A tryptophan on one of the target's helices is the landmark of this site, with a proline beside it, a pair of phenylalanines nearby and a second tryptophan in the N-terminal loop. The target is a resuscitation-promoting factor core lysozyme-like domain-containing protein from Actinomycetota, and an 88-residue minibinder faces it with five β-strands.

Target sequence: MKRWVLCAALLATTLVLSGCTREEILFFDSVTASTRDALNDDQLYRLRACESEDNYQALNATGSYRGAYQFDFRTWNDVASRHFPWLVGVDPAVAEPYWQDSMTRALFSERGRQPWPVCGRRI

Starting binder: QEYRLSAEEFKKLPDEEQVKIIIRSVLENTDEVELLYFSKLGDRTTFVVKKGDEKWTFMIVGDDVIVFKSKIGSAKFEMMSIPLEEVQ

Co-folded model of the target and the binder:
């Protein structure tokens, strides 16, 4: 018997899950664990402060780079398809802060500071 | 056929066959289904399909497939888990 559960995105400062069960929370925690150590919270803050002045809704002048860590759509979708496939096709600036942070850890685990040639030197 | 494979047997099928079986089991019909992404990371196989204005994401983990349903572009989704032995 199939049962659908509505699950909202996690919030960065507090864990608020609308409709998510404890098992679903543990699942999301487990899938983020392998990249969690790629950047600690202080490194993430320094990166997003430099990239966007800590603005999870930031767009650059052309709109091509989006969110706190200034992802473009191509990079976002490519990394999401490997790590968090439910995020494929989601606008980086609309994704909840928790997922913008998690995507940044995943991208850094794959490429180090290369995606952030200026701000990556400050973390 | 109505023969059900164990999870272990299912995972030995070619990737294309696993994708087809899961899509057919989960979606009401396969009209307008387009495979957008297919990826493997460690022991996880994932694929993302578009069906009309919906995005359907599948993650094979252990003996289950986790299914995510959302509207295109939305950060909100519904999810469920289905044992691999039951997707057939």
């Amino acid at each position: 018997m199939k049962r659908w559960v509505l699950c909202a995105a996690l919030l960065a400062t507090t864990l608020v899950l609308s409709g998510c069960t404890r098992e679903e929370i543990l699942f999301f925690d487990s899938v983020t664990a392998s990249t969690r150590d790629a950047l600690n919270d202080d490194q993430l803050y320094r990166l997003r402060a430099c990239e966007s002045e800590d603005n999870y809704q930031a767009l650059n002048a052309t709109g091509s780079y989006r969110g706190a860590y200034q992802f473009d759509f191509r990079t976002w979708n490519d990394v999401a398809s490997r790590h968090f496939p439910w995020l494929v096709g989601v606008d980086p600036a609309v994704a909840e802060p928790y997922w913008q942070d998690s995507m940044t850890r995943a991208l850094f685990s794959e490429r180090g500071r290369q995606p952030w040639p200026v701000c990556g030197r400050r973390i | 056929q109505e023969y059900r494979l164990s999870a272990e047997e299912f995972k030995k099928l070619p990737d294309e066959e696993q994708v087809k079986i899961i899509i057919r089991s989960v979606l009401e019909n396969t009209d307008e289904v387009e495979l957008l992404y297919f990826s493997k990371l460690g022991d996880r196989t994932t694929f993302v399909v578009k069906k009309g204005d919906e995005k359907w994401t599948f993650m094979i983990v252990g003996d289950d497939v986790i299914v995510f349903k959302s509207k295109i572009g939305s950060a909100k989704f519904e999810m469920m888990s289905i044992p691999l032995e039951e997707v057939q």

Every structure and every shift in binding here comes from computation, with no measurement to confirm it. All swaps are in the binder, and each mutant is built on and compared with the reference, the leading design at that point.

K55Y is predicted to impair binding severely. Binder Lys55, on strand 3, hydrogen-bonds to the backbone of target Trp86 and Val88, while the tyrosine mutant cannot be placed reliably on the target. Lysine's flexible chain and charged amine suit backbone carbonyls, and a rigid phenol probably cannot reach them in the same way.

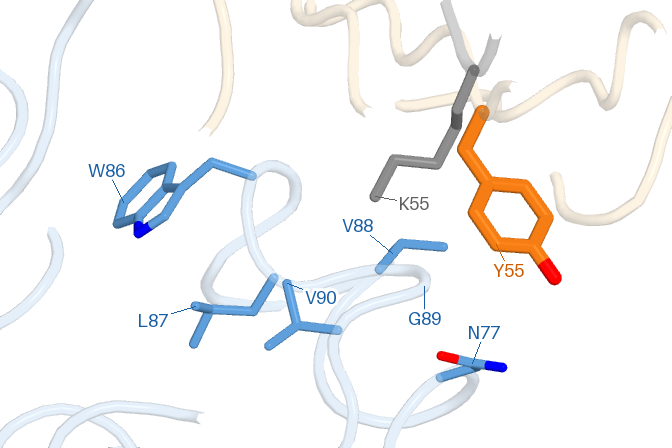
K55Y near target Trp86, Leu87 and Val88, with the old side chain gray, the new one orange and target residues blue, as in all the close-ups. Each close-up shows one of several predicted models, with close polar atoms joined by dashes; the text goes by what most predictions agree on, which may be fewer bonds.

M79K gives a large predicted loss. On strand 5, binder Met79 forms a backbone hydrogen bond with target Val5 and lays its side chain against Cys7, Glu24 and Phe28. No trustworthy complex emerges with lysine. It could make the same backbone bond, so the likelier trouble is a charge in mostly nonpolar surroundings, even with Glu24 close by.

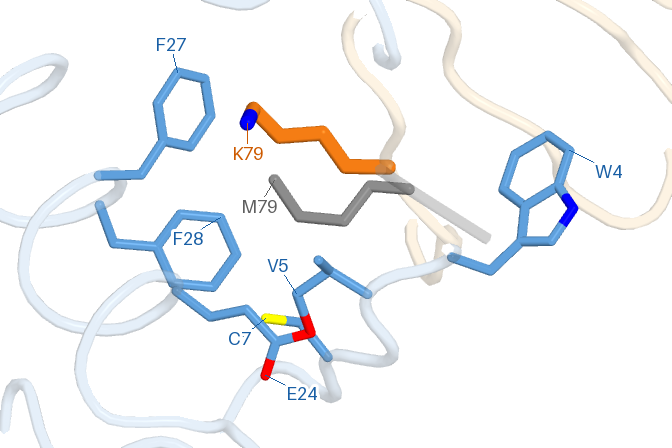
M79K with target Val5, Cys7, Glu24 and Phe28.

With L41Y, binding is predicted to weaken. Binder Leu41, on strand 1, rests against target His83, whereas tyrosine leans on Arg82. Some contacts appear, including a hydrogen bond from binder Tyr37 to target Asp78, but binder Glu78 loses target Trp4 and binder Met79 loses target Phe28. Those aromatic contacts may be worth more than their replacements.

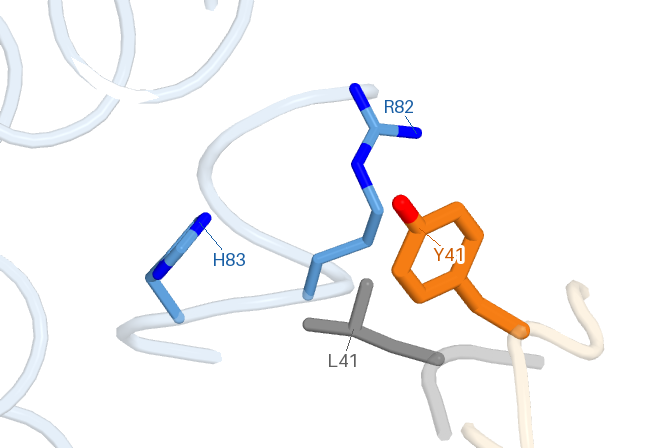
L41Y beside target Arg82 and His83.

M59F/M79N brings a large predicted loss. In the reference, binder Met59 on strand 3 touches target Phe27 and Pro85, and Met79 reaches target Phe28. The mutant's position is too uncertain to read contacts from. A stiff ring at 59 could crowd the interface, and a short amide at 79 could leave nonpolar surface uncovered, but the two effects cannot be separated.

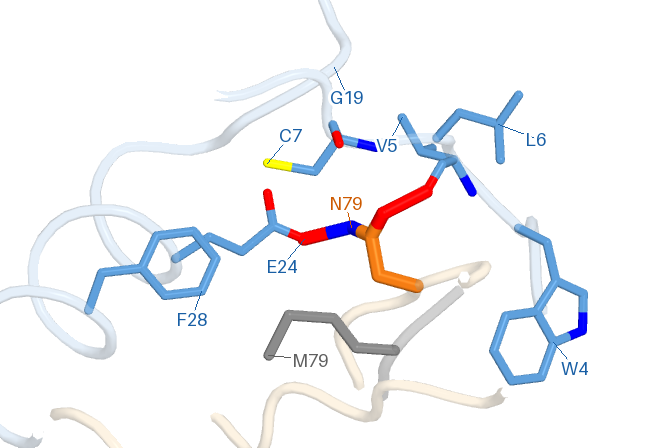
The M79N swap among target Val5, Cys7, Glu24 and Phe28.

F68L/S74K is predicted to impair binding. Binder Phe68, on strand 4, touches target Phe28 and Trp86, while leucine touches Phe27 and Trp86. Loop residue 74 only skims the target as either serine or lysine. The binder shifts, its Met59 losing target Pro85 and its Met79 trading target Phe28 for Phe27. Leucine may fill this aromatic cluster less well, though either swap could be responsible.

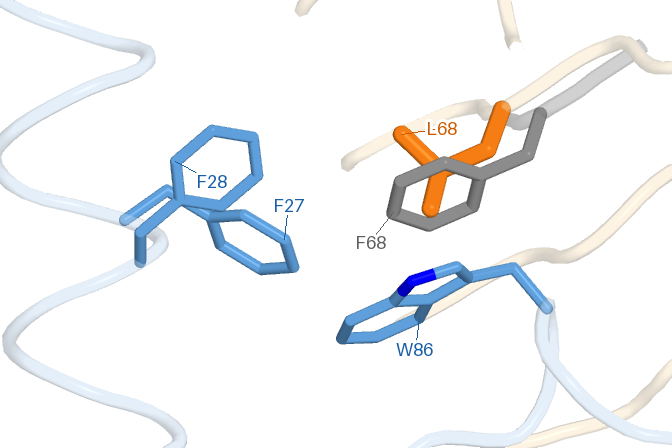
The F68L swap facing target Phe27, Phe28 and Trp86.

S74I produces a predicted loss. Both serine and isoleucine merely graze target Val90. Binder Ser39 even gains a hydrogen bond to the backbone of target Ser81, and binder Ala75 meets target Val90, so the contacts do not explain the result. Perhaps the loop's own shape favors a small residue.

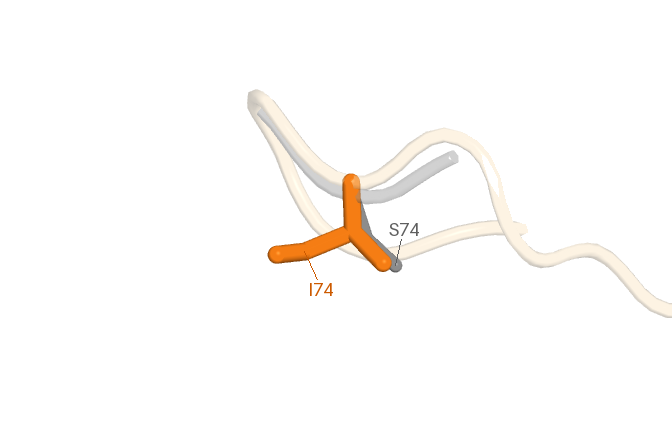
S74I, with no target residue near enough to draw.

I66V is predicted to improve binding, and this mutant becomes the reference. Position 66, on strand 4, touches target Phe27 before and after, and binder Met79 now reaches that ring too. Valine keeps isoleucine's branched, nonpolar character with one carbon fewer, which may let neighboring side chains settle more closely around the phenylalanine.

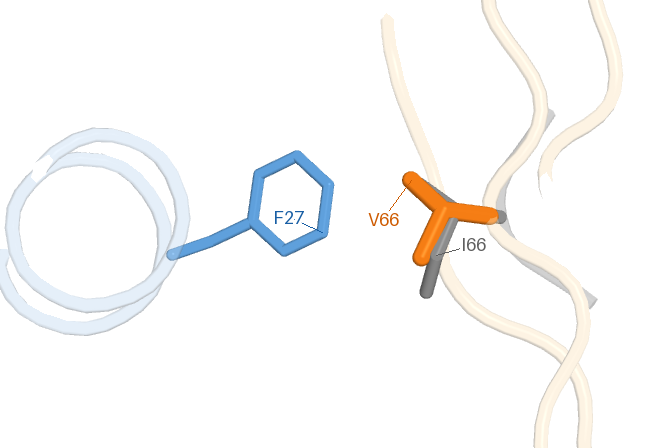
I66V next to target Phe27.

For L41T/V67W, the predicted loss is large. Binder Leu41 touches target His83 and binder Val67 touches target Trp4, but neither replacement keeps a lasting contact. Binder Trp56 and Lys69 also let go of Trp4, and binder Ser39 loses target Arg82. Two separate parts of the interface suffer, and this pair alone cannot show which swap matters more.

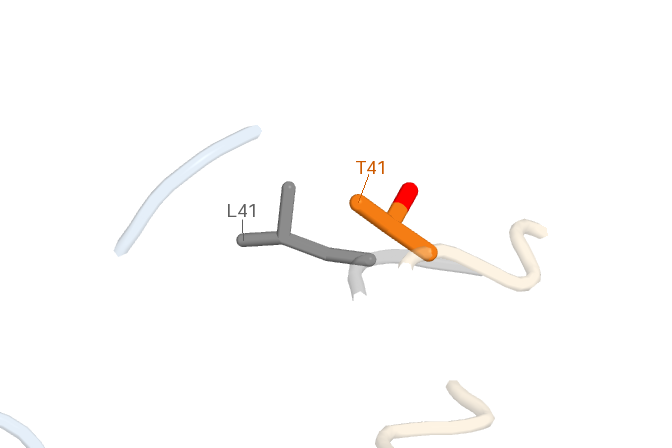
The L41T swap, with the old binder overlaid on the new pose and no target residue close enough to show.

T57I is predicted to impair binding sharply. Binder Thr57, on strand 3, lies against target Pro85 and Trp86, and isoleucine keeps only Pro85. Despite new contacts on strand 1, binder Phe68 loses target Phe28, and binder Met79 loses both target phenylalanines. The longer side chain plausibly props the sheet away from the aromatic cluster.

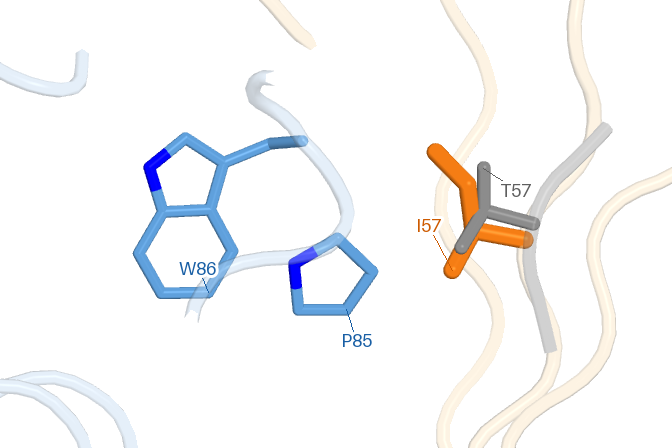
T57I facing target Pro85 and Trp86.

V67W alone gives a large predicted loss. Binder Val67, on strand 4, shares target Trp4 with binder Trp56, Lys69 and Glu78, and all of these contacts disappear. The bulky indole probably takes up space that the target's own tryptophan needs. This swap could therefore account for the outcome of L41T/V67W, although it does not clear L41T.

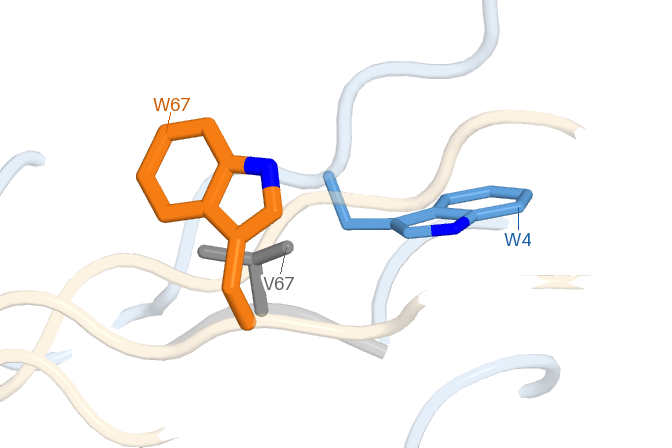
V67W alongside target Trp4.

F68K is predicted to weaken binding greatly. In the current reference, binder Phe68 nestles among target Phe27, Phe28 and Trp86, but with lysine the model finds no dependable arrangement. Losing a broad nonpolar ring and putting a charge in its place is probably costly here, and the earlier leucine mutant also fits a preference for the ring.

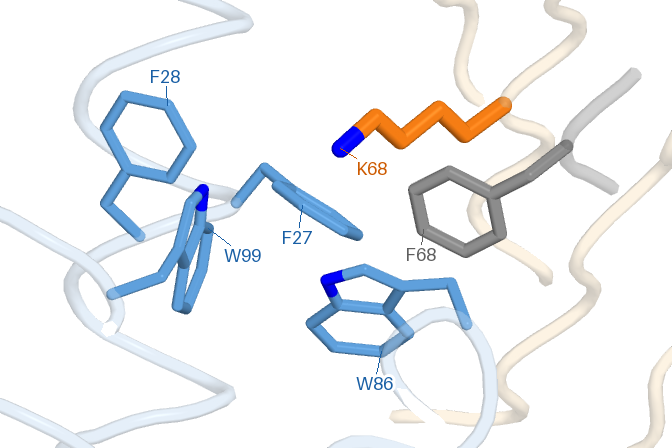
F68K amid target Phe27, Phe28, Trp86 and Trp99.

T46S delivers a large predicted gain and joins I66V in the reference. Binder Thr46, on strand 2, hydrogen-bonds to the backbone of target Ser81 and touches Pro85. Serine keeps only the proline contact, but binder Ser39 now bonds to the Ser81 backbone, while binder Val48 reaches target Pro85 and binder Met59 reaches target Trp86. Removing a methyl group seems to let the sheet sit closer, with a neighbor supplying the hydrogen bond.

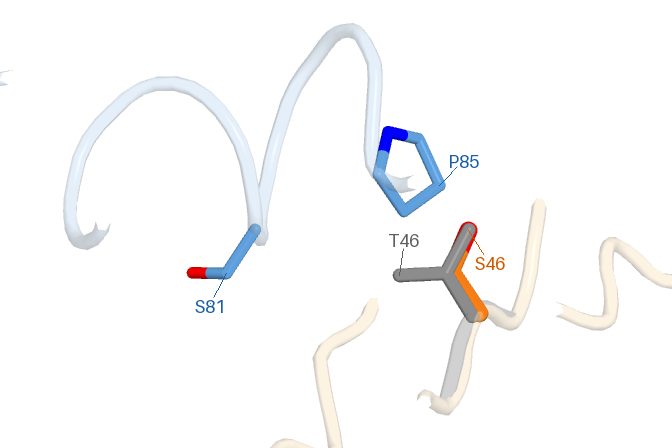
T46S with target Ser81 and Pro85.

R44E/S74E is predicted to impair binding. Binder Arg44, on strand 2, lies against target Val31, a contact the shorter glutamate does not hold, while position 74 still just brushes target Val90. Binder Ser39 loses target Ser81 and Arg82, and binder Leu41 loses target His83. Arginine's reach may help seat this edge, but serine 74 has also been replaced, so the cause stays open.

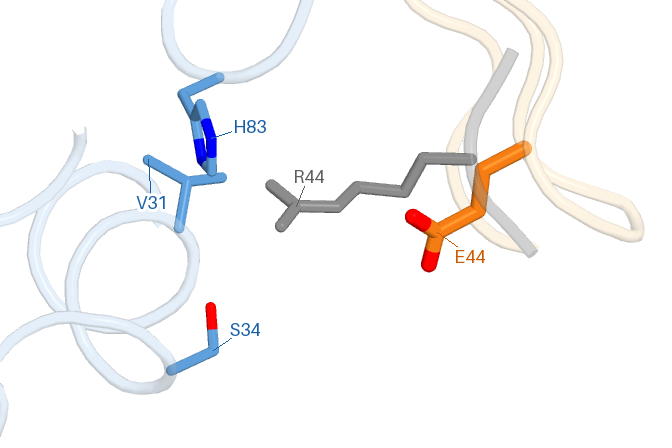
The R44E swap near target Val31, Ser34 and His83.

T57A/M80L yields a predicted gain, and both swaps enter the reference. Binder Ala57 keeps threonine's contacts with target Pro85 and Trp86, and binder Leu80, on strand 5, keeps methionine's with target Lys2 and Trp4. Binder Val48 adds target Val88. A benefit from less bulk at 57 would agree with the T57I result, but neither swap is tested alone.

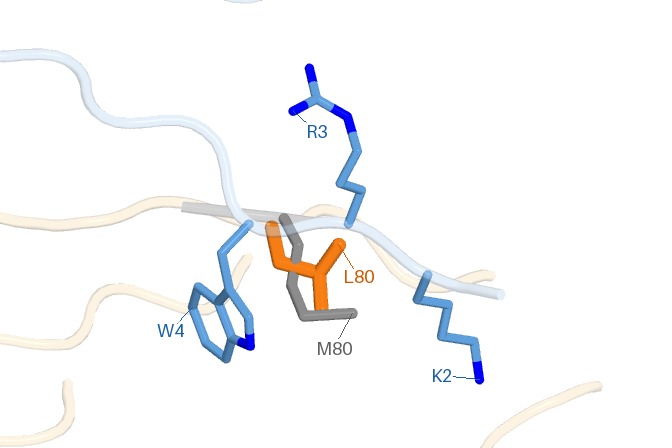
The M80L swap beside target Lys2, Arg3 and Trp4.

I82V leaves predicted binding essentially unchanged, so the reference keeps isoleucine. Binder Ile82, on strand 5, only grazes target Lys2 in this design, and valine makes fuller contact. That seems to count for little, perhaps because a flexible terminal lysine offers no real pocket.

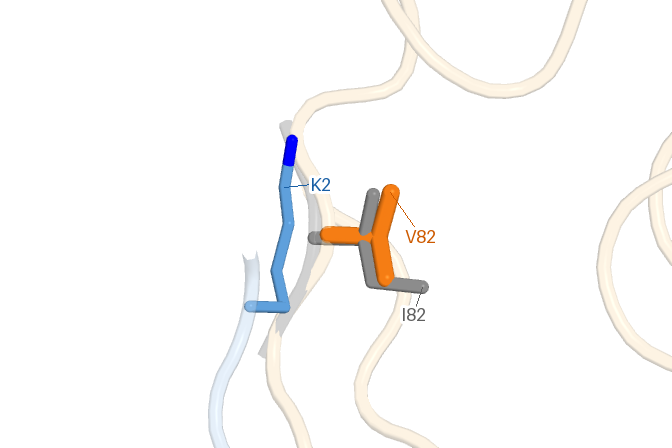
I82V next to target Lys2.

E86Y is predicted to be roughly neutral and is not carried forward. Binder Glu86, in a loop, forms a salt bridge with target Lys2, while tyrosine has no persistent partner. Exposed charge pairs compete with water, which may explain why losing this one costs so little.

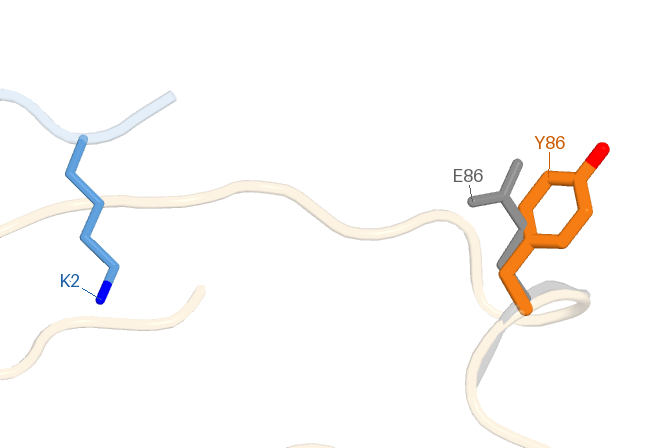
E86Y with target Lys2.

F77Y makes no clear difference to predicted binding, and the reference stands. Binder Phe77, in a loop, touches target Cys7, Phe28 and Trp86, whereas tyrosine keeps only Cys7. Binder Met79 also loses target Phe28, while binder Met59 gains target Val31. The contacts do not readily explain why so much loss around the aromatics is tolerated.

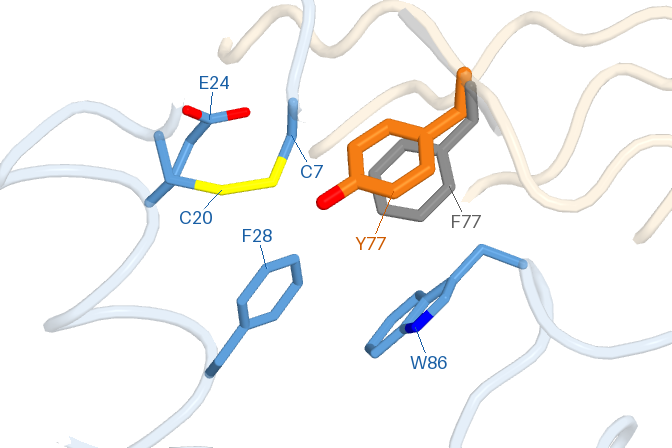
F77Y among target Cys7, Phe28 and Trp86.

The best design overall is T46S/T57A/I66V/M80L, with a large predicted gain over the start and a confidently modelled interface.

Final binder: QEYRLSAEEFKKLPDEEQVKIIIRSVLENTDEVELLYFSKLGDRTSFVVKKGDEKWAFMIVGDDVVVFKSKIGSAKFEMLSIPLEEVQ

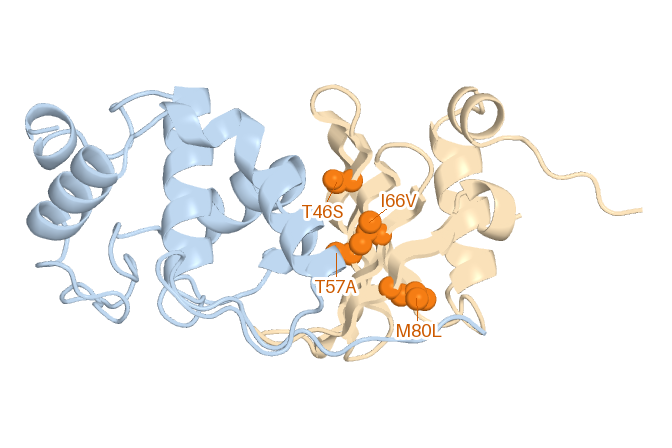
The final complex, with the target pale blue, the binder pale orange and the side chains that differ from the start as orange spheres.

The predictions favor a close, largely nonpolar fit over target Phe27, Phe28, Pro85 and Trp86. On the binder, that means phenylalanine at 68 and methionine at 79, supported by Met59 and an aromatic ring at 77. Around them, smaller side chains are favored: serine at 46, valine at 66 and probably alanine at 57, whose gain is shared with Leu80.

Target Trp4 appears to need room, which a compact valine at binder position 67 leaves it, with Trp56, Lys69, Glu78 and Leu80 gathered around. The polar links worth preserving go mainly to the target's backbone: binder Lys55 to Trp86 and Val88, binder Ser39 to Ser81, binder Arg44 to Ser30 and Val31, and the main chain of binder Met79 to Val5. Binder Leu41 and Ser74 are best left alone, since every mutant that changes them is predicted to bind less well.

The changes to avoid are lysine at binder positions 68 or 79, extra bulk at 57 or 67, and tyrosine in place of Lys55. Binder positions 82 and 86, out by target Lys2, tolerate the swaps tried but offer no predicted gain.